Substitutions in a minibinder directed at a DUF2914 domain

The target is a bacterial DUF2914 domain-containing protein. Its binding site is an exposed β-strand edge, flanked by aromatic and basic side chains.

Target sequence: MRHFIKFALLIVTLSLGNSAIAGSVARALFTVGVDNREPVIMITSISADSYDSISFFTELTDLNGHTVTHQWMFNDKVMFEKSFEVGGARWRVWTSKTLIPSWTGTWTVNVLDDDRTTLESKSFEYN

Starting binder, 77 residues: MKIEVTYRREGRDNYAAILIIRNDKKGGDERAENILVPIKSEKDVRRVAEEVRDEVRKKYNVDMYVIGKTIYMDIDD

Co-folded model of the target and the binder:
Amino acid sequence: MRHFIKFALLIVTLSLGNSAIAGSVARALFTVGVDNREPVIMITSISADSYDSISFFTELTDLNGHTVTHQWMFNDKVMFEKSFEVGGARWRVWTSKTLIPSWTGTWTVNVLDDDRTTLESKSFEYN
Amino acid sequence: MKIEVTYRREGRDNYAAILIIRNDKKGGDERAENILVPIKSEKDVRRVAEEVRDEVRKKYNVDMYVIGKTIYMDIDD
């Protein structure tokens, strides 16, 4: 009887802890490509001698009905932005961008919610 | 599929910026590609768009039109 009461209280607490969490970015990563809607390999740097483009992949959870933006940043400037209307509770979107050799340095992609709040931020090195 | 072609200048260099937008089957997943093609001047943007249209037209119908300084293509794929 004592163990049942403690177990029931734990279950109720866990259930309340799982309620109605705002939507989130389940995965966010840079990749050389997306195949069959999945990133091929995660990378954190890319060489100008080897590649002239890179992809940013996100999997969105519980953001259905939101507009989510990939905002590509270099030297504190927005270099490219693309917004997506999220159509389901689990939603995958990706963008890719051609890089110019003079753009070596740290690139950041911000994942913005429809109110422009930052949901996630990831960076790669272009060398 | 949709394509947008516009002019972009970076320092002394000129580019045709090509944005390719695809929805993968029934609106499930979305992708966008931002491609930069080197050009000599802004007037080359139309030529680049026509080359893209002609390549796509080998397989699909393309409706190409201009709004402002951006050339749009709606592709029936």

All structures and binding outcomes described here are predictions from modeled complexes, not measurements.

The binder's third strand pairs with the target backbone from Arg92 to Thr98. Target Arg37, Arg92 and Trp94 cluster at one end of this pairing, Phe80, Lys82 and Phe84 line the middle, and Ile100 and Trp103 lie at the other end. Each variant is made from and compared with the current lead, initially the starting binder.

(1) The binder bearing Ala32Ser is predicted to stick to the target far worse than the current lead. Ala32, in the third strand, rests against target Lys82 and Phe84 while its backbone pairs with Trp94 and Ser96. The variant cannot be placed reliably on the target, so its contacts are unknown, but a hydroxyl may be costly to bury here.

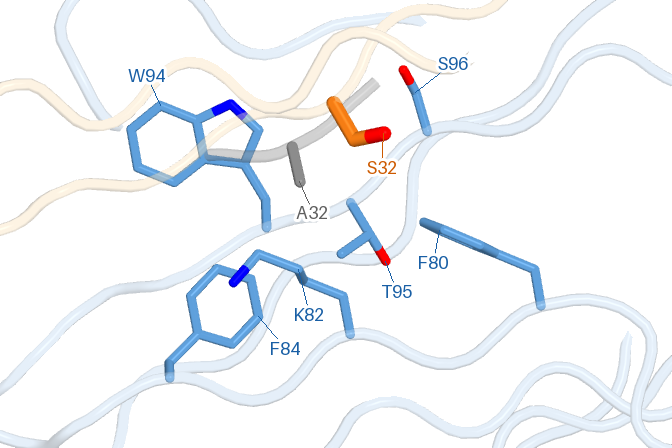
Ala32Ser overlaid on the earlier pose, with the old side chain gray, the new one orange, and target Phe80, Lys82, Phe84, Trp94, Thr95 and Ser96 blue. In every panel, a dashed line is a polar contact in that particular model; the text goes by what most predictions agree on, which may be fewer bonds.

(2) In the presence of Arg31Phe, modeled binding appears diminished. Either side chain at this third-strand position lies against target Trp94. With phenylalanine, binder Glu33 gains contact with target Ser96, but binder Asp29 leaves Trp94 and binder Glu30 loses its backbone pairing with target Arg92. The ring may unsettle the neighboring stretch of strand.

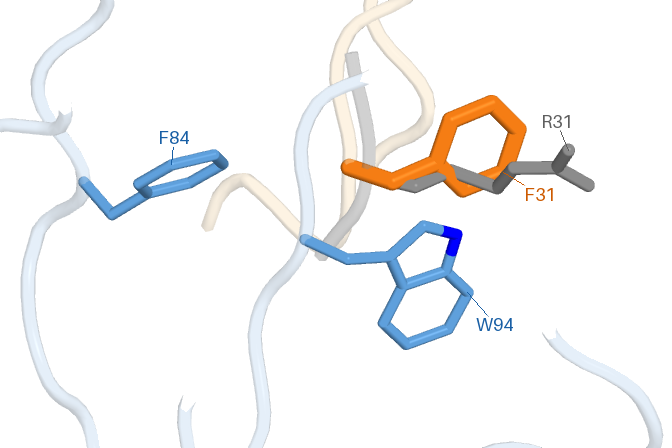
Arg31Phe beside target Phe84 and Trp94.

(3) After Gly27Leu and Asp29Tyr, the binder is expected to hold the target far more tightly than the current lead does. In the loop before the third strand, Gly27 only grazes target Trp91, whereas Leu27 lies against Arg37 and hydrogen-bonds through its backbone to Arg92. Tyr29 keeps the aspartate's packing with target Arg37, Arg92 and Trp94, and binder Gly28 gains backbone pairing with Arg92. The salt bridges of binder Asp29 and Asp24 disappear, suggesting that broad packing and longer strand pairing can outweigh charge pairing here. Both substitutions are carried forward.

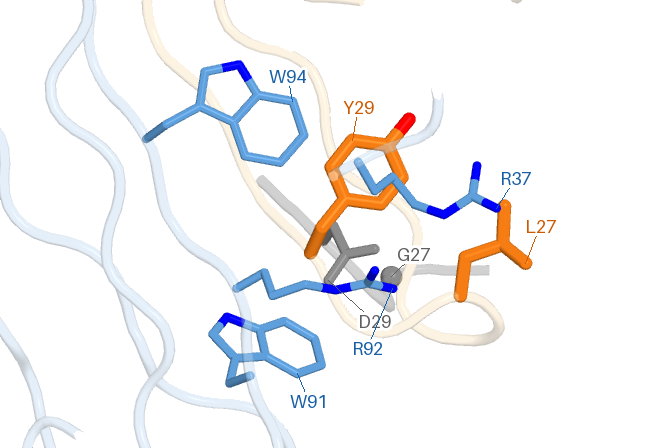
Gly27Leu and Asp29Tyr with target Arg37, Trp91, Arg92 and Trp94.

(4) In the Arg31Trp variant, predicted recognition of the target is poorer than in the current lead. Tryptophan still meets target Trp94, but binder Leu27 loses its hydrogen bond to Arg92, and binder Leu19 and Ala32 part from target Lys82 and Phe84, respectively. As with phenylalanine, an aromatic ring seems to disturb contacts elsewhere.

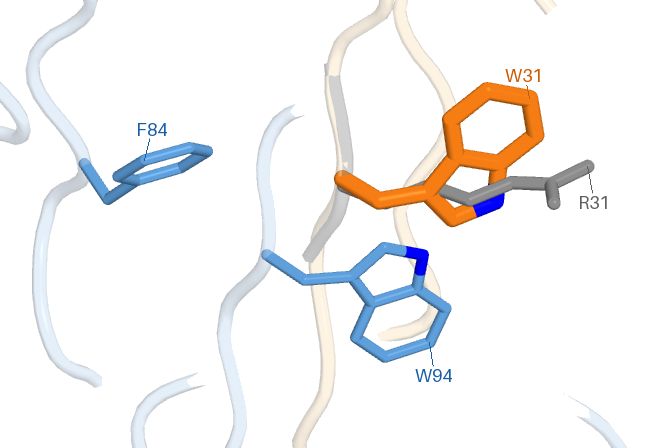
Arg31Trp beside target Phe84 and Trp94.

(5) Versus the current lead, Tyr29Asn is computed to bind far worse. Asparagine still touches target Arg37 and Trp94 but no longer Arg92, which also loses its hydrogen bond with binder Leu27. Binder Leu19 separates from target Lys82. The small amide probably cannot replace a ring broad enough to cover both arginines and the tryptophan.

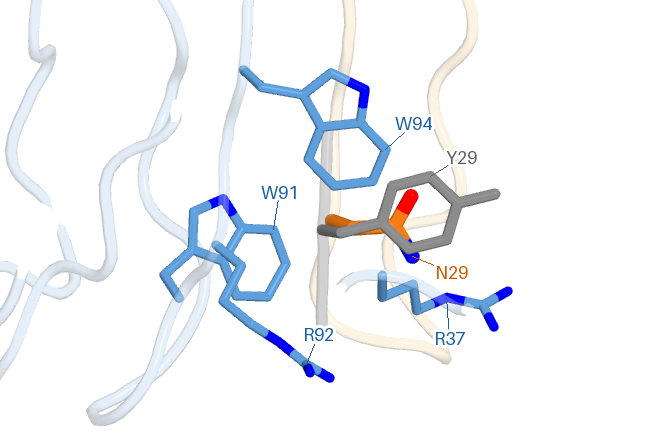
Tyr29Asn with target Arg37, Trp91, Arg92 and Trp94.

(6) The binder bearing Arg8Tyr is predicted to stick better than the current lead. Arg8, in the first strand, touches target Met79 and hydrogen-bonds to its backbone, but sits near the like charge of Lys97. Tyr8 instead rests against target Trp103, and binder Asn34 gains packing with Lys97. Aromatic contact and relief of repulsion may both contribute. The substitution is retained.

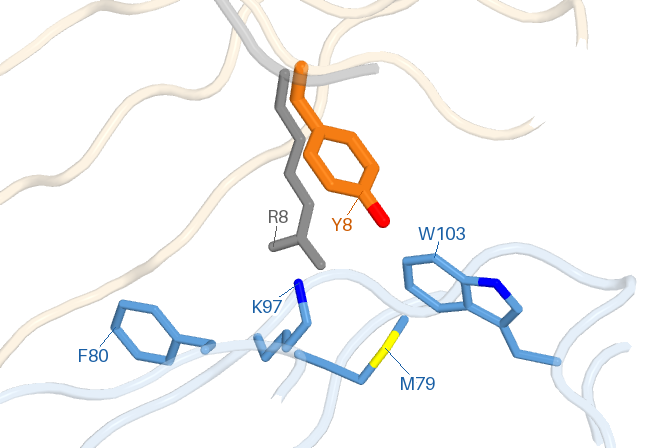
Arg8Tyr with target Met79, Phe80, Lys97 and Trp103.

(7) In the presence of Gly28Leu, computed binding appears greatly diminished. Gly28 begins the third strand and pairs with the backbone of target Arg92. No dependable arrangement of the variant complex emerges. Leucine may lack room here, or may disfavor a backbone conformation open to glycine.

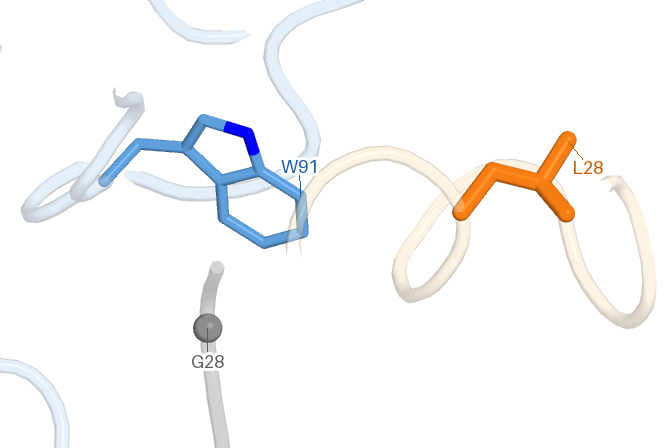
Gly28Leu overlaid on the earlier pose, beside target Trp91.

(8) After Asn34Glu and Arg46Glu, the binder is expected to hold on far more loosely than the current lead does. Glu34 preserves the third strand's pairing with target Ser96 and Thr98, but trades the asparagine's packing and hydrogen bond with Lys97 for a salt bridge. Binder Leu19 also loses target Lys82. Position 46, in the binder's helix, makes no lasting target contact in either form. The salt bridge may not repay the cost of desolvating glutamate, although an effect of the helix substitution cannot be excluded.

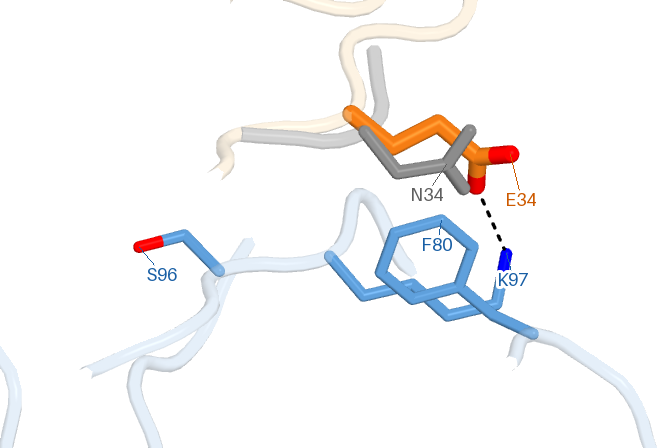
Asn34Glu with target Phe80, Ser96 and Lys97.

(9) In the variant combining Leu19Tyr and Glu33Gln, predicted recognition is much poorer than in the current lead. Leu19, in the second strand, spans target Phe80 and Lys82, whereas tyrosine meets only Phe80. Third-strand position 33 merely brushes target Ser96 before and after. These modest contact changes do not explain so large a decline or show which substitution causes it.

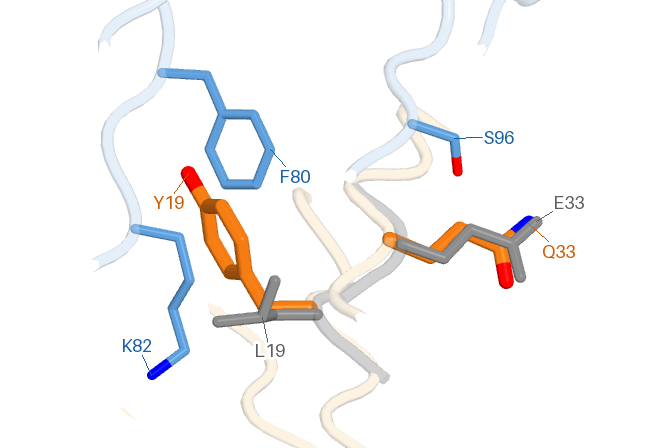
Leu19Tyr and Glu33Gln with target Phe80, Lys82 and Ser96.

(10) Versus the current lead, Glu30Ile with Arg31Trp is modeled to bind far worse. Ile30 keeps the glutamate's strand pairing and contact with target Phe84 and adds Trp91, while Trp31 stays on target Trp94. Binder Leu19 and Asn34, however, lose their packing with target Lys82 and Lys97, respectively. Because Arg31Trp is unfavorable alone in variant 4, the isoleucine's share is uncertain.

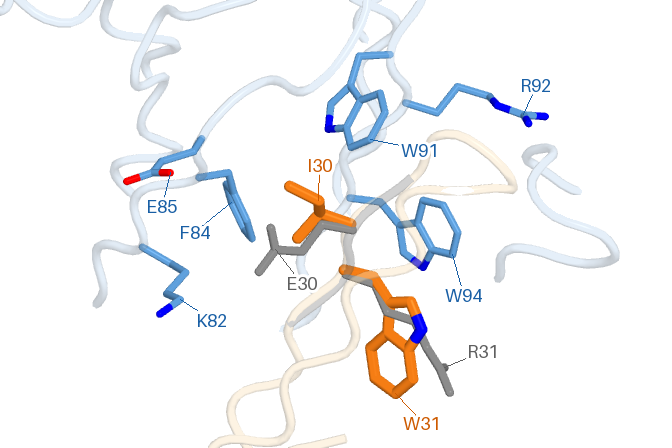
Glu30Ile and Arg31Trp with target Lys82, Phe84, Glu85, Trp91, Arg92 and Trp94.

(11) The binder bearing Leu27Gly is predicted to stick worse than the current lead. This reversion keeps the backbone hydrogen bond to target Arg92 but removes the leucine's packing against Arg37, and binder Lys25 leaves target Trp91. The salt bridge between binder Asp24 and target Arg37 returns without making up the loss. Leu27 thus appears to contribute in its own right alongside Tyr29.

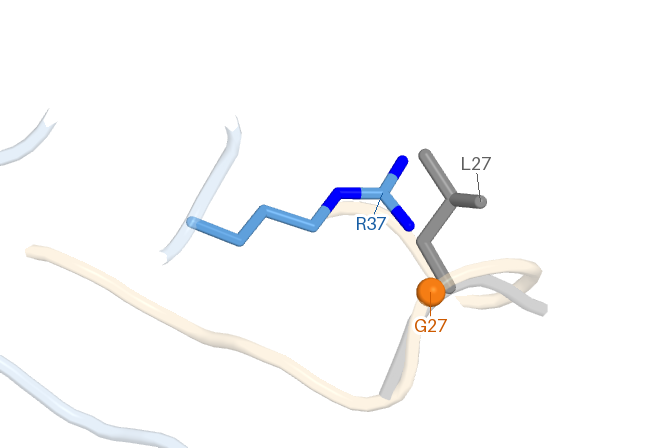
Leu27Gly beside target Arg37.

(12) In the presence of Glu30Leu and Glu33Leu, modeled binding appears sharply diminished. Leu30 adds contact with target Val93, and Leu33 settles against Ser96, which the glutamate scarcely reaches. The binder shifts, however, and its Ala32 and Leu36 lose their packing with target Lys82 and Thr98, respectively. The added hydrophobic contacts may come at the expense of overall fit, though neither substitution is tested alone.

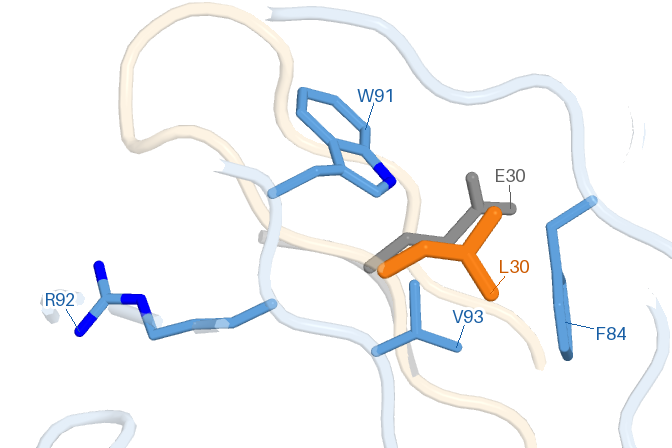
Glu30Leu, with the earlier binder overlaid on the new pose, near target Phe84, Trp91, Arg92 and Val93.

(13) After Tyr29Arg and Leu36Ile, the binder is expected to hold on much more loosely than the current lead does. In the lead, Tyr29 covers target Arg37, Arg92 and Trp94, while Leu36, at the strand's other end, meets Thr98, Ile100 and Trp103. The variant's placement is too uncertain to assign contacts. Repulsion between Arg29 and the target arginines is plausible, but the altered branching at position 36 may also matter.

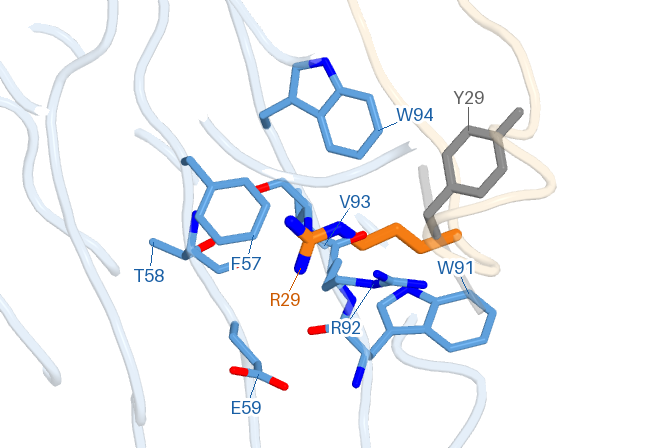
Tyr29Arg overlaid on the earlier pose, near target residues including Glu59, Trp91, Arg92 and Trp94.

(14) In the Arg31Pro variant, computed recognition is far poorer than in the current lead. Proline still touches target Trp94, which gains a hydrogen bond from binder Tyr29 and contact with binder Glu33, but Tyr29 slips off target Arg92. Proline constrains the backbone and lacks an amide hydrogen, so it probably distorts the pairing strand.

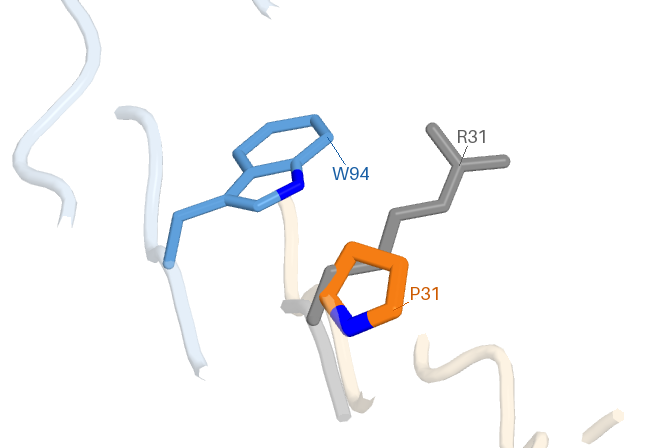
Arg31Pro beside target Trp94.

(15) Versus the current lead, Glu30Ser is predicted to bind far better. Serine preserves contact with target Phe84 and backbone pairing with Arg92 and Trp94, and adds a hydrogen bond to Trp91, although binder Leu19 loses target Lys82. A short polar side chain seems to suit this spot better than a long charged one. Isoleucine and leucine also remove the charge, in their double variants, but do not form this bond. The substitution joins the lead.

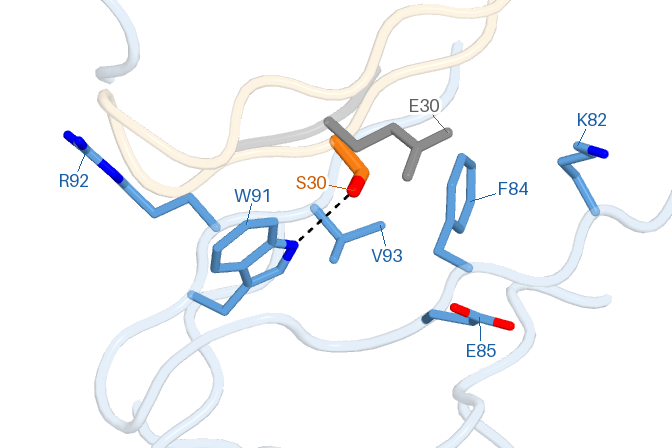
Glu30Ser with target Lys82, Phe84, Glu85, Trp91, Arg92 and Val93.

(16) The binder bearing Ala32Met is modeled to stick worse than the current lead. Methionine keeps the alanine's contacts and also reaches target Phe80 and Thr95, while binder Asn34 loses its own contact with Phe80. The longer side chain may crowd its neighbor. Together with Ala32Ser, this suggests a preference for a residue both small and nonpolar.

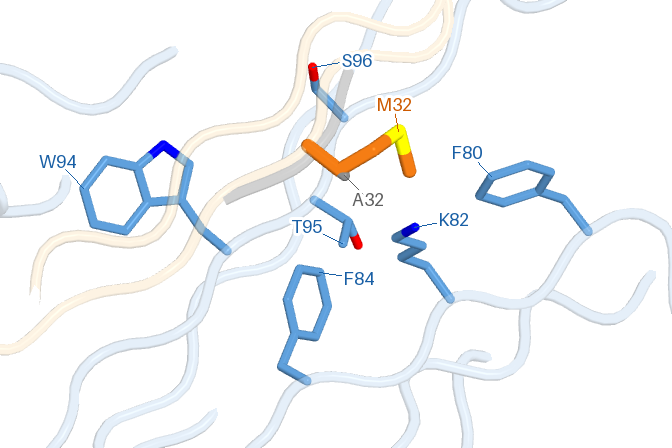
Ala32Met with target Phe80, Lys82, Phe84, Trp94, Thr95 and Ser96.

The best design overall is variant 15, which carries Arg8Tyr, Gly27Leu, Asp29Tyr and Glu30Ser. Its interface is modeled with confidence, and it is predicted to bind far better than the starting binder.

Final sequence: MKIEVTYYREGRDNYAAILIIRNDKKLGYSRAENILVPIKSEKDVRRVAEEVRDEVRKKYNVDMYVIGKTIYMDIDD

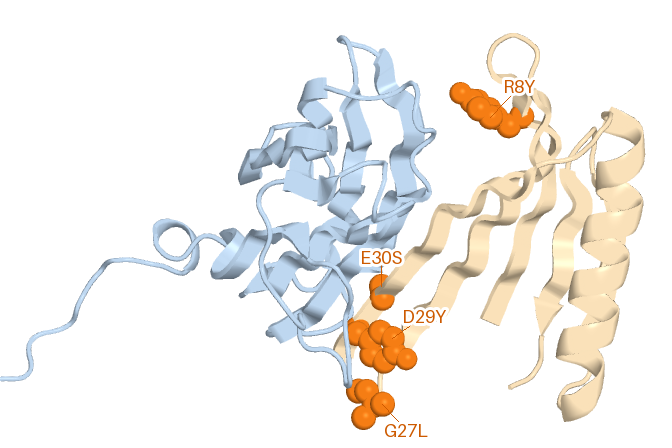
The final complex, with the target pale blue, the binder pale orange and side chains that differ from the start as orange spheres.

The predictions favor a binder whose strand pairs with target Arg92 through Thr98, with side chains fitted closely along it. Near target Arg37, Arg92 and Trp94, they prefer the packing of binder Leu27 and aromatic Tyr29 to the original salt bridges, with glycine between them. Further along the binder strand, they favor a small hydrogen-bonding residue at 30, arginine at 31, alanine at 32 and, less certainly, neutral asparagine at 34. At the other end, binder Tyr8 and Leu36 provide aromatic and aliphatic cover for target Trp103, while binder Leu19 meets Phe80 in the middle; neither leucine is varied alone. The predictions argue against bulk at binder position 28, loss of the ring at 29, aromatic residues or proline at 31, polar or long side chains at 32, and arginine at 8 near target Lys97. An added contact or salt bridge does not by itself improve predicted binding, particularly when neighboring packing is lost.